Designing a nanobody against an archaeal DUF552 protein

A tryptophan sits midway along a strand of the target, a DUF552 domain-containing protein from Archaea, among valines and an isoleucine, with charged residues nearby. Our binder is a nanobody with three variable loops, CDR1 to CDR3. All structures and binding outcomes here are computed, and none is measured.

Target: MEMRRSGGREVIVWKLRGKLDDDSALKFECMVLNSDYRGENILLDLRDLDEVTLMGRRSIDRVVRGARNMGASVEIIPPDSGSDAPYSILPYRKP

Starting nanobody: QVQLQESGGGLVQAGGSLRLSCAASGSTRDIYVMGWYRQAPGKEREFVAGIVGVENTDYADSVKGRFTISRDNAKNTVYLQMNSLKPEDTAVYYCAVRTILGVGAYRVRPDEFDYWGQGTQVTVSS

In silico complex, binder last:
Amino acid sequence: MEMRRSGGREVIVWKLRGKLDDDSALKFECMVLNSDYRGENILLDLRDLDEVTLMGRRSIDRVVRGARNMGASVEIIPPDSGSDAPYSILPYRKP
Amino acid sequence: QVQLQESGGGLVQAGGSLRLSCAASGSTRDIYVMGWYRQAPGKEREFVAGIVGVENTDYADSVKGRFTISRDNAKNTVYLQMNSLKPEDTAVYYCAVRTILGVGAYRVRPDEFDYWGQGTQVTVSS
């Protein structure tokens, strides 16, 4: 049996944009859980997220921890703090 | 579009060191790979080093252990520290980048580029 690692270092870029709410967080998590990331390098780009709910933030945490537990390396580009709204989501929604 | 500004080239004696810099401007949020290739007169262009994000690097075998690529977290600037230079390192060095415009999952390699700069001459004398 031969275990072969690629000579080239591919990186999986996860580019997210818009709203990471309860529905889209579930879809994101399902996408990650259906793949094997052992030995992969992942770059998670959060700069273009406009809104992330509390569940969205927890989903990012679970995805990152899950990928790392599978043996992936995960690098995160956090949201910009420049002229764009900061990567923070108000925990309070209208009742 | 992306604009690339290289600096740091020049003449150096064998065994010496140079540090190349490349600053990207314009649509920099779409840049995921930054790196360098080189071309000597009469030779084919050659990948030198690349970085995806700030952690994922790769090098041509001919420069491993002598060259180090790095990228500033806060800026879109890539650096190439070139140590133990040899006459065969003489070439025009081009900064290069790879962009990704859409959302989703993409597989990229550190040696994939779609834009490059004007180049900077590095000359290593015996």
């Amino acid at each position: 049996m031969e275990m072969r690692r690629s000579g080239g270092r591919e990186v999986i870029v996860w580019k997210l944009r818009g709203k990471l709410d309860d529905d889209s967080a579930l879809k994101f998590e399902c996408m990650v859980l259906n793949s094997d990331y052992r030995g992969e390098n992942i770059l998670l780009d959060l700069r273009d997220l406009d809104e992330v709910t509390l569940m969205g933030r927890r989903s990012i945490d679970r995805v990152v921890r899950g990928a790392r537990n599978m043996g992936a390396s995960v690098e995160i580009i956090p949201p910009d703090s420049g002229s764009d709204a900061p990567y923070s989501i108000l925990p309070y929604r209208k009742p | 579009q992306v604009q690339l500004q290289e600096s740091g080239g020049g003449l150096v004696q064998a065994g010496g060191s140079l540090r190349l810099s490349c600053a990207a401007s314009g649509s920099t949020r779409d840049i995921y790979v930054m790196g360098w290739y080189r071309q000597a007169p009469g030779k084919e262009r050659e990948f030198v080093a690349g970085i995806v994000g700030v952690e994922n690097t790769d090098y041509a075998d001919s420069v491993k252990g002598r060259f180090t690529i790095s990228r500033d977290n806060a800026k879109n600037t890539v650096y190439l520290q070139m140590n133990s230079l040899k006459p065969e390192d003489t070439a025009v060095y081009y900064c290069a980048v790879r962009t990704i415009l859409g959302v989703g999952a993409y597989r990229v390699r550190p040696d994939e580029f779609d834009y490059w700069g004007q180049g900077t001459q590095v000359t290593v004398s015996s």

Numbering runs sequentially along each chain, without an antibody scheme. Every substitution is in the binder, and each trial is made on and compared with the incumbent, the best design so far.

Problem: What does A105S do in CDR3?

Solution: It is predicted to be helpful, and becomes the incumbent. Alanine only grazes the target's Val13 and Trp14, whereas serine hydrogen-bonds to Trp14. The small hydroxyl apparently outweighs a lost backbone hydrogen bond from binder Ile100 to target Lys15.

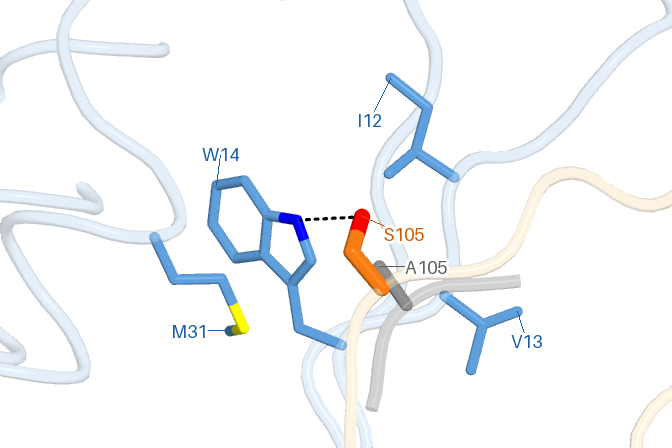
A105S near target Trp14 and Met31, with the old side chain gray, the new one orange and target residues blue. The close-ups each come from a single predicted structure, whose polar contacts are dashed; the text goes by what most predictions agree on, which may be fewer bonds.

Problem: How does V108L fare in the same loop?

Solution: The change is predicted to be harmful. Leucine keeps the backbone pairing with target Val11 and adds packing against Val13. In CDR2, Asn56 gains a hydrogen bond to target Asn41, but Glu55 loses its backbone bond to target Glu75. These exchanges do not clearly explain the decline.

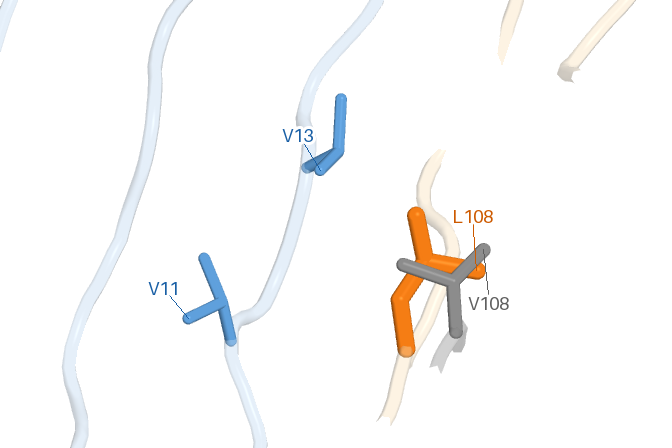
V108L beside target Val11 and Val13.

Problem: What follows from D30V+Y32F+S105K+Y106R, spanning CDR1 and CDR3?

Solution: The set is predicted to be very harmful, leaving no reliable binding pose. It removes Asp30's salt bridge to target Lys15, the Tyr32 hydroxyl that bonds to target Lys15 and Asp45, and the serine that bonds to Trp14. No single loss can be blamed.

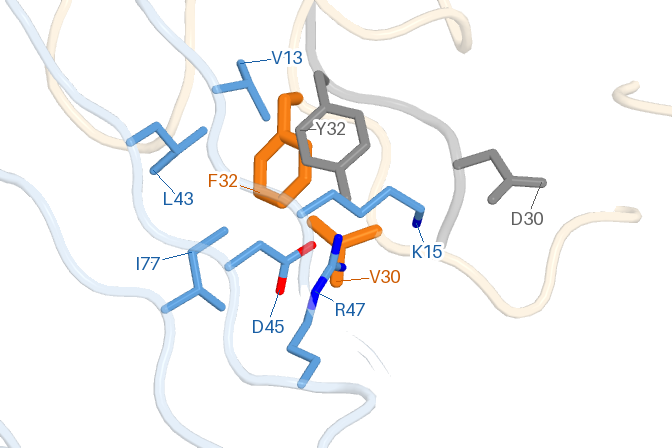
Y32F and D30V laid onto the incumbent's pose, near target Lys15 and Asp45.

Problem: What happens with G104E alone, in CDR3?

Solution: This is predicted to be very harmful, and the binder's placement becomes uncertain. Gly104 pairs backbone to backbone with target Lys15. Glycine takes little room and permits unusual backbone angles, either of which may matter here.

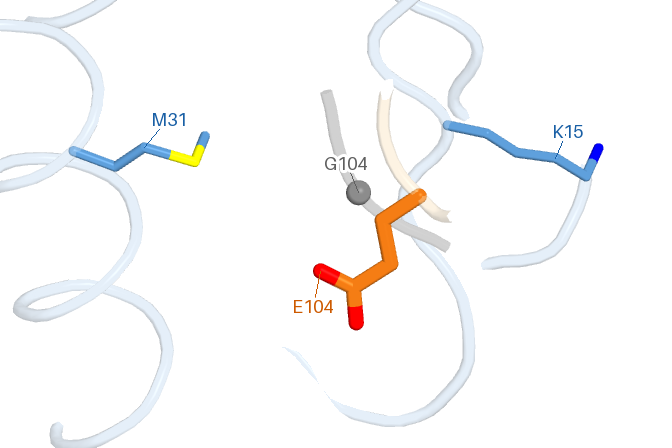
G104E near target Lys15 and Met31.

Problem: Where does R29K+S105Y+V108I+R109L take us?

Solution: Together they are predicted to be very harmful. In CDR1, Arg29 forms salt bridges with target Asp48 and Asp80 and bonds to the backbone of Arg47; of these, lysine retains only the Asp48 bridge. Tyr105 trades the hydrogen bond to Trp14 for packing, Ile108 adds contact with target Val11 and Val13, and Leu109 removes a like charge near target Arg5. The polar losses plausibly outweigh the gains.

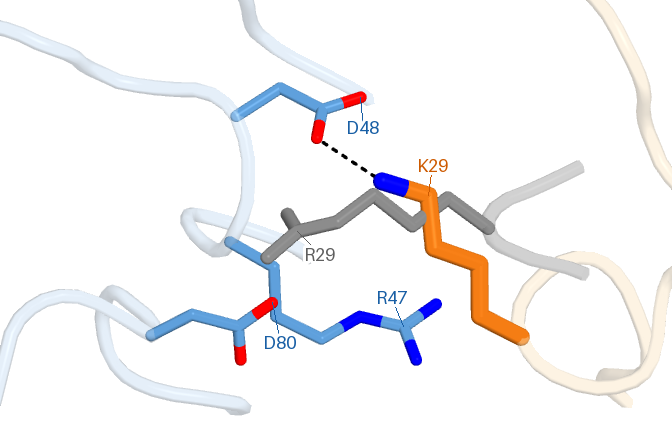
R29K with target Arg47, Asp48 and Asp80.

Problem: What about G53S+G104N+R107Y+D111S, in CDR2 and CDR3?

Solution: The combination is predicted to be very harmful, with no dependable pose. Gly53 and Asp111 have little target contact to lose. Replacing Gly104, or giving up Arg107's salt bridges to target Glu10 and Glu40, is a likelier cause, though neither is isolated here.

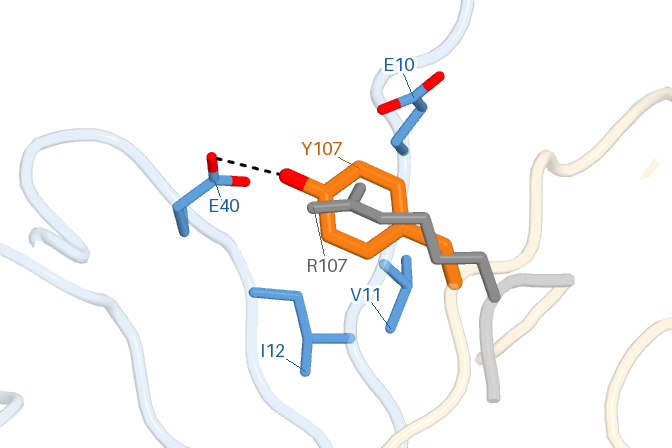
R107Y near target Glu10, Ile12 and Glu40.

Problem: How does R29K+Y32N+I100L+G104D compare?

Solution: It is predicted to be very harmful. Lys29 bridges to target Asp80 but not Asp48, and Asn32 bonds to Asp45 while losing tyrosine's contacts with Val13 and Lys15. Leu100 still rests on target Val13, and Asp104 keeps the backbone pairing while touching Met31. Like charges also approach: binder Asp30 to target Asp48, and binder Arg71 to target Arg47. The blame cannot be apportioned.

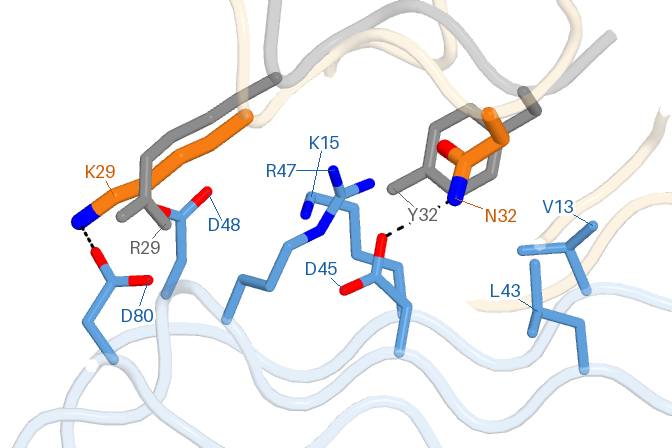
R29K and Y32N near target Lys15, Asp45, Asp48 and Asp80.

Problem: What comes of V52F+D58Y+Y106L+V108W?

Solution: These substitutions are predicted to be very harmful, and no convincing complex emerges. Val52 lies against target Val11, Tyr106 and Val108 pair with the target strand's backbone, and Asp58 has no steady contact. Aromatic rings at 52 and 108 may crowd the surface around Val11.

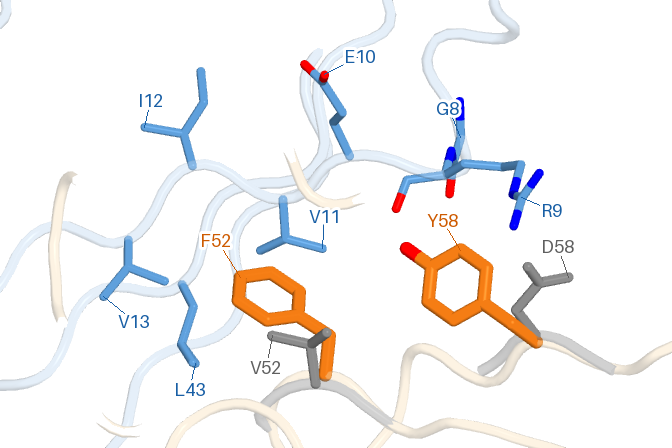
V52F and D58Y laid onto the incumbent's pose, near target Arg9, Val11 and Leu43.

Problem: What does G104D do by itself?

Solution: It is predicted to be very harmful, with no trustworthy pose. The incumbent's pairing with target Lys15 uses only backbone atoms, yet every replacement tried at 104 accompanies a large decline. This suggests a need for glycine's size or flexibility.

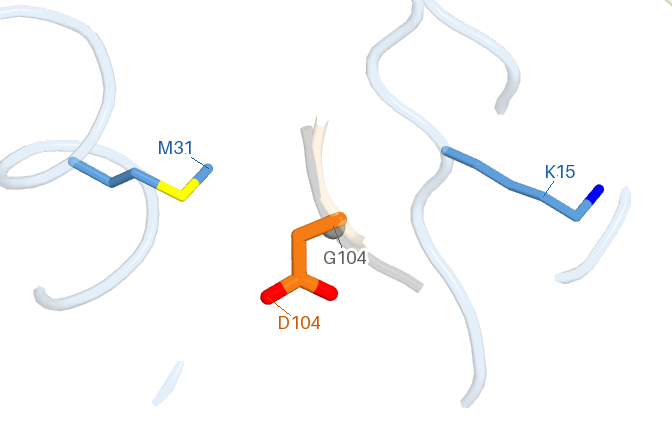
G104D near target Lys15 and Met31.

Problem: How does R29Q+D58Q+S105W+V108Y turn out?

Solution: The variant is predicted to be very harmful and cannot be placed with confidence. Glutamine at 29 lacks the charge that suits target Asp48 and Asp80, while large rings replace the small residues at 105 and 108 along the target strand. Either change could contribute; position 58 has no stable contact to lose.

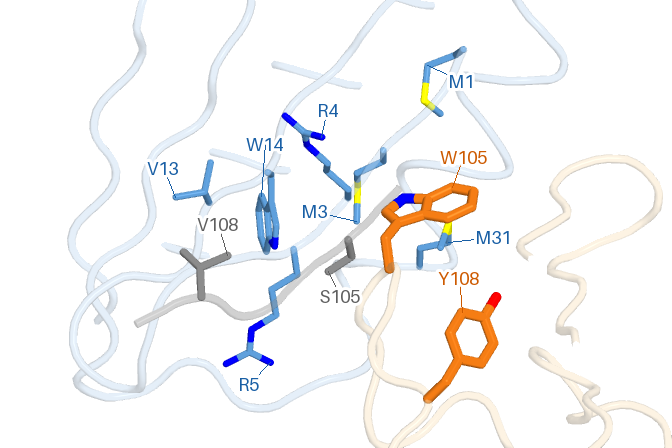
S105W and V108Y with target Val13, Trp14 and Met31.

Problem: What is the effect of I100L alone, in CDR3?

Solution: The swap is predicted to be harmful. Both isomers pack against target Val13, so the contacts offer no explanation. Isoleucine branches closer to the backbone, which may shape the loop better.

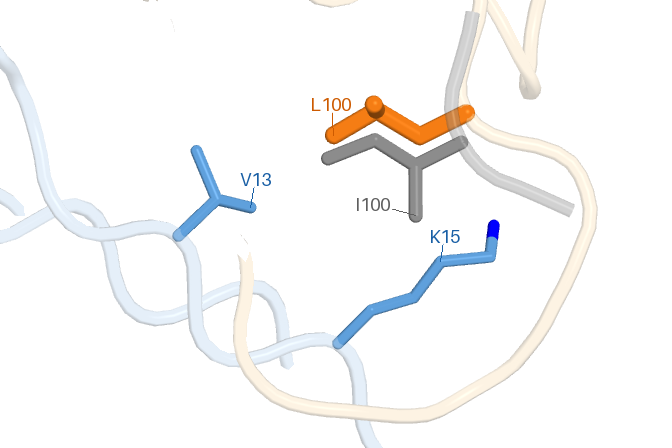
I100L beside target Val13 and Lys15.

Problem: What about P110L, further along CDR3?

Solution: It is predicted to be helpful, and is carried forward. Proline only brushes target Arg9 and has no backbone NH to donate. Leucine pairs with Arg9's backbone and packs against Glu10 and Val11, apparently extending the strand pairing. In CDR2, Asn56 and Thr57 gain hydrogen bonds to Arg9, and Val52 reaches target Leu43.

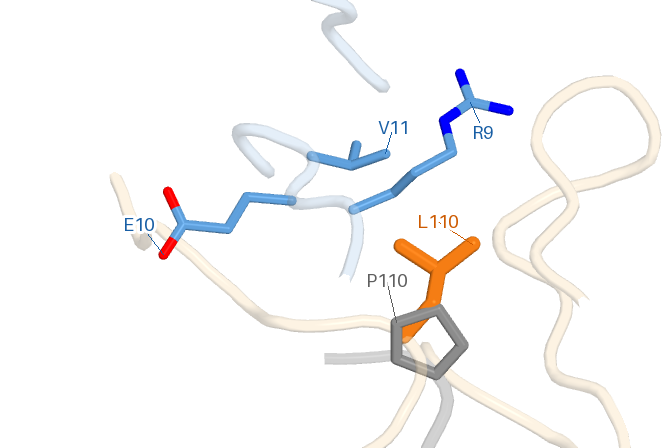
P110L with target Arg9, Glu10 and Val11.

Problem: How does Y32V+V52L+V54R+V103P fare, across all three loops?

Solution: The group is predicted to be helpful, giving a new incumbent. Val32 gives up tyrosine's hydrogen bonds to target Lys15 and Asp45, and Asp30 loses its salt bridge, but the backbones of Thr28 and Arg29 now bond to target Arg47 and Lys15, respectively. Leu52 still covers target Val11 and Leu43, Arg54 keeps the backbone bond to Glu75, and Pro103 keeps contact with Arg17 but not Leu16. CDR1 may settle better, though no one substitution earns the credit.

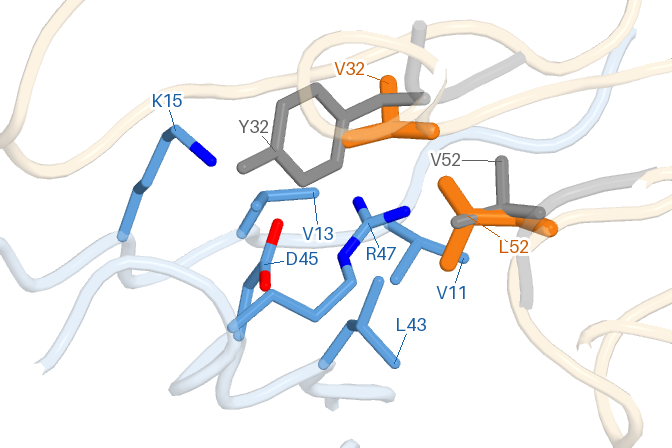
Y32V and V52L near target Val11, Val13, Leu43 and Asp45.

Problem: What does T28Y do in CDR1?

Solution: It is predicted to be harmless, with no clear gain, so threonine stays. Tyrosine loses the backbone bond to target Arg47, and Arg29 loses its links to Lys15 and Asp48, while binder Arg109 picks up contact with target Gly8. The contacts leave it unclear why this costs so little.

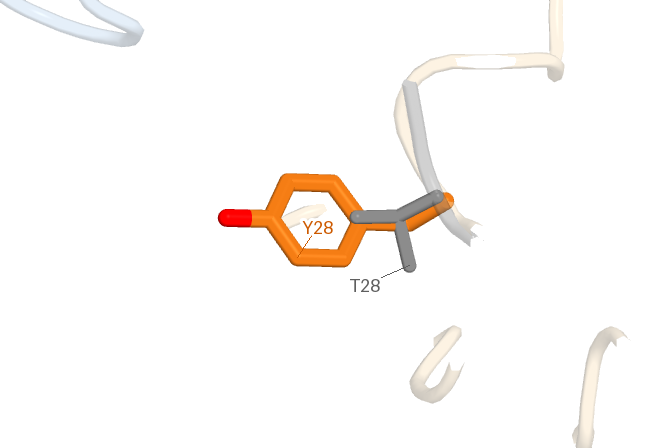
T28Y, with no target residue close enough to draw.

Problem: What results from R29H+I100V+Y106N+V108L?

Solution: This set is predicted to be very harmful. His29 hydrogen-bonds to target Asp48 but forms neither of arginine's salt bridges. Val100 keeps its packing, and Asn106 and Leu108 keep their backbone pairing, while binder Phe47 and Asn56 lose packing on target Arg5, Arg9 and Val11. Lost charge may contribute, but V108L is also unfavorable alone in an earlier design.

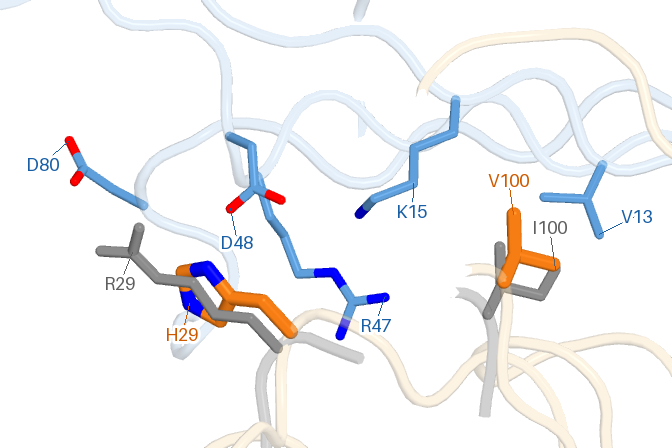
R29H and I100V near target Val13, Lys15, Asp48 and Asp80.

Problem: And what of Y106F, in CDR3?

Solution: It is predicted to be harmless, leaving the incumbent in place. Both residues pair with target Val13 through the backbone, so the hydroxyl appears dispensable.

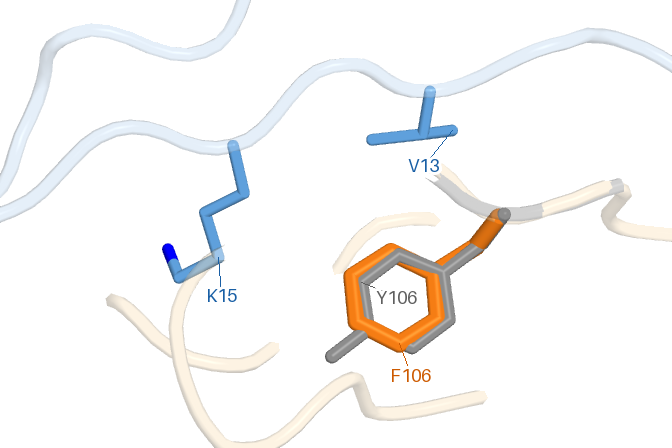
Y106F beside target Val13 and Lys15.

The best design overall carries Y32V+V52L+V54R+V103P+A105S+P110L. It is predicted to bind far better than the starting nanobody, with a confidently modelled interface.

Final nanobody: QVQLQESGGGLVQAGGSLRLSCAASGSTRDIVVMGWYRQAPGKEREFVAGILGRENTDYADSVKGRFTISRDNAKNTVYLQMNSLKPEDTAVYYCAVRTILGPGSYRVRLDEFDYWGQGTQVTVSS

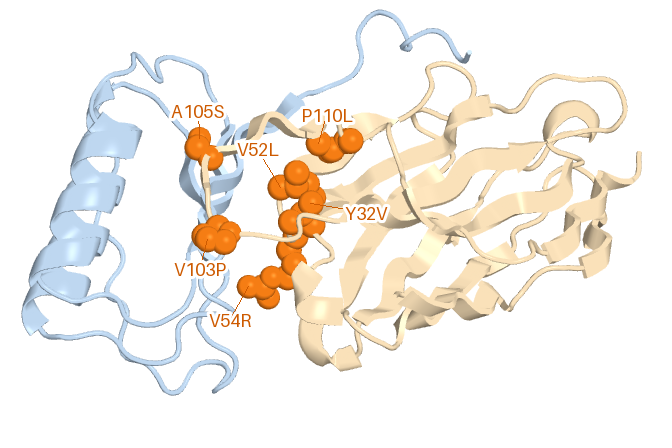
The final complex, with the target pale blue, the binder pale orange and side chains that differ from the start as orange spheres.

What does this target want? The predictions favor a CDR3 that pairs along its strand, with binder positions 104, 106, 108 and 110 meeting target Lys15, Val13, Val11 and Arg9. They favor glycine at 104, a small hydroxyl at 105 for Trp14, an aromatic ring of either kind tried at 106, valine at 108, leucine over proline at 110, and isoleucine at 100.

Around that strand, the modelled interface uses Arg29 against target Asp48 and Asp80, Arg107 against Glu10 and Glu40, and an aliphatic residue at 52 over Val11 and Leu43, although these positions are never varied alone. The predictions argue against replacing Gly104 and against leucine at 100 or 108. Less directly, they discourage bulky residues at 105 and 108 and the loss of either arginine.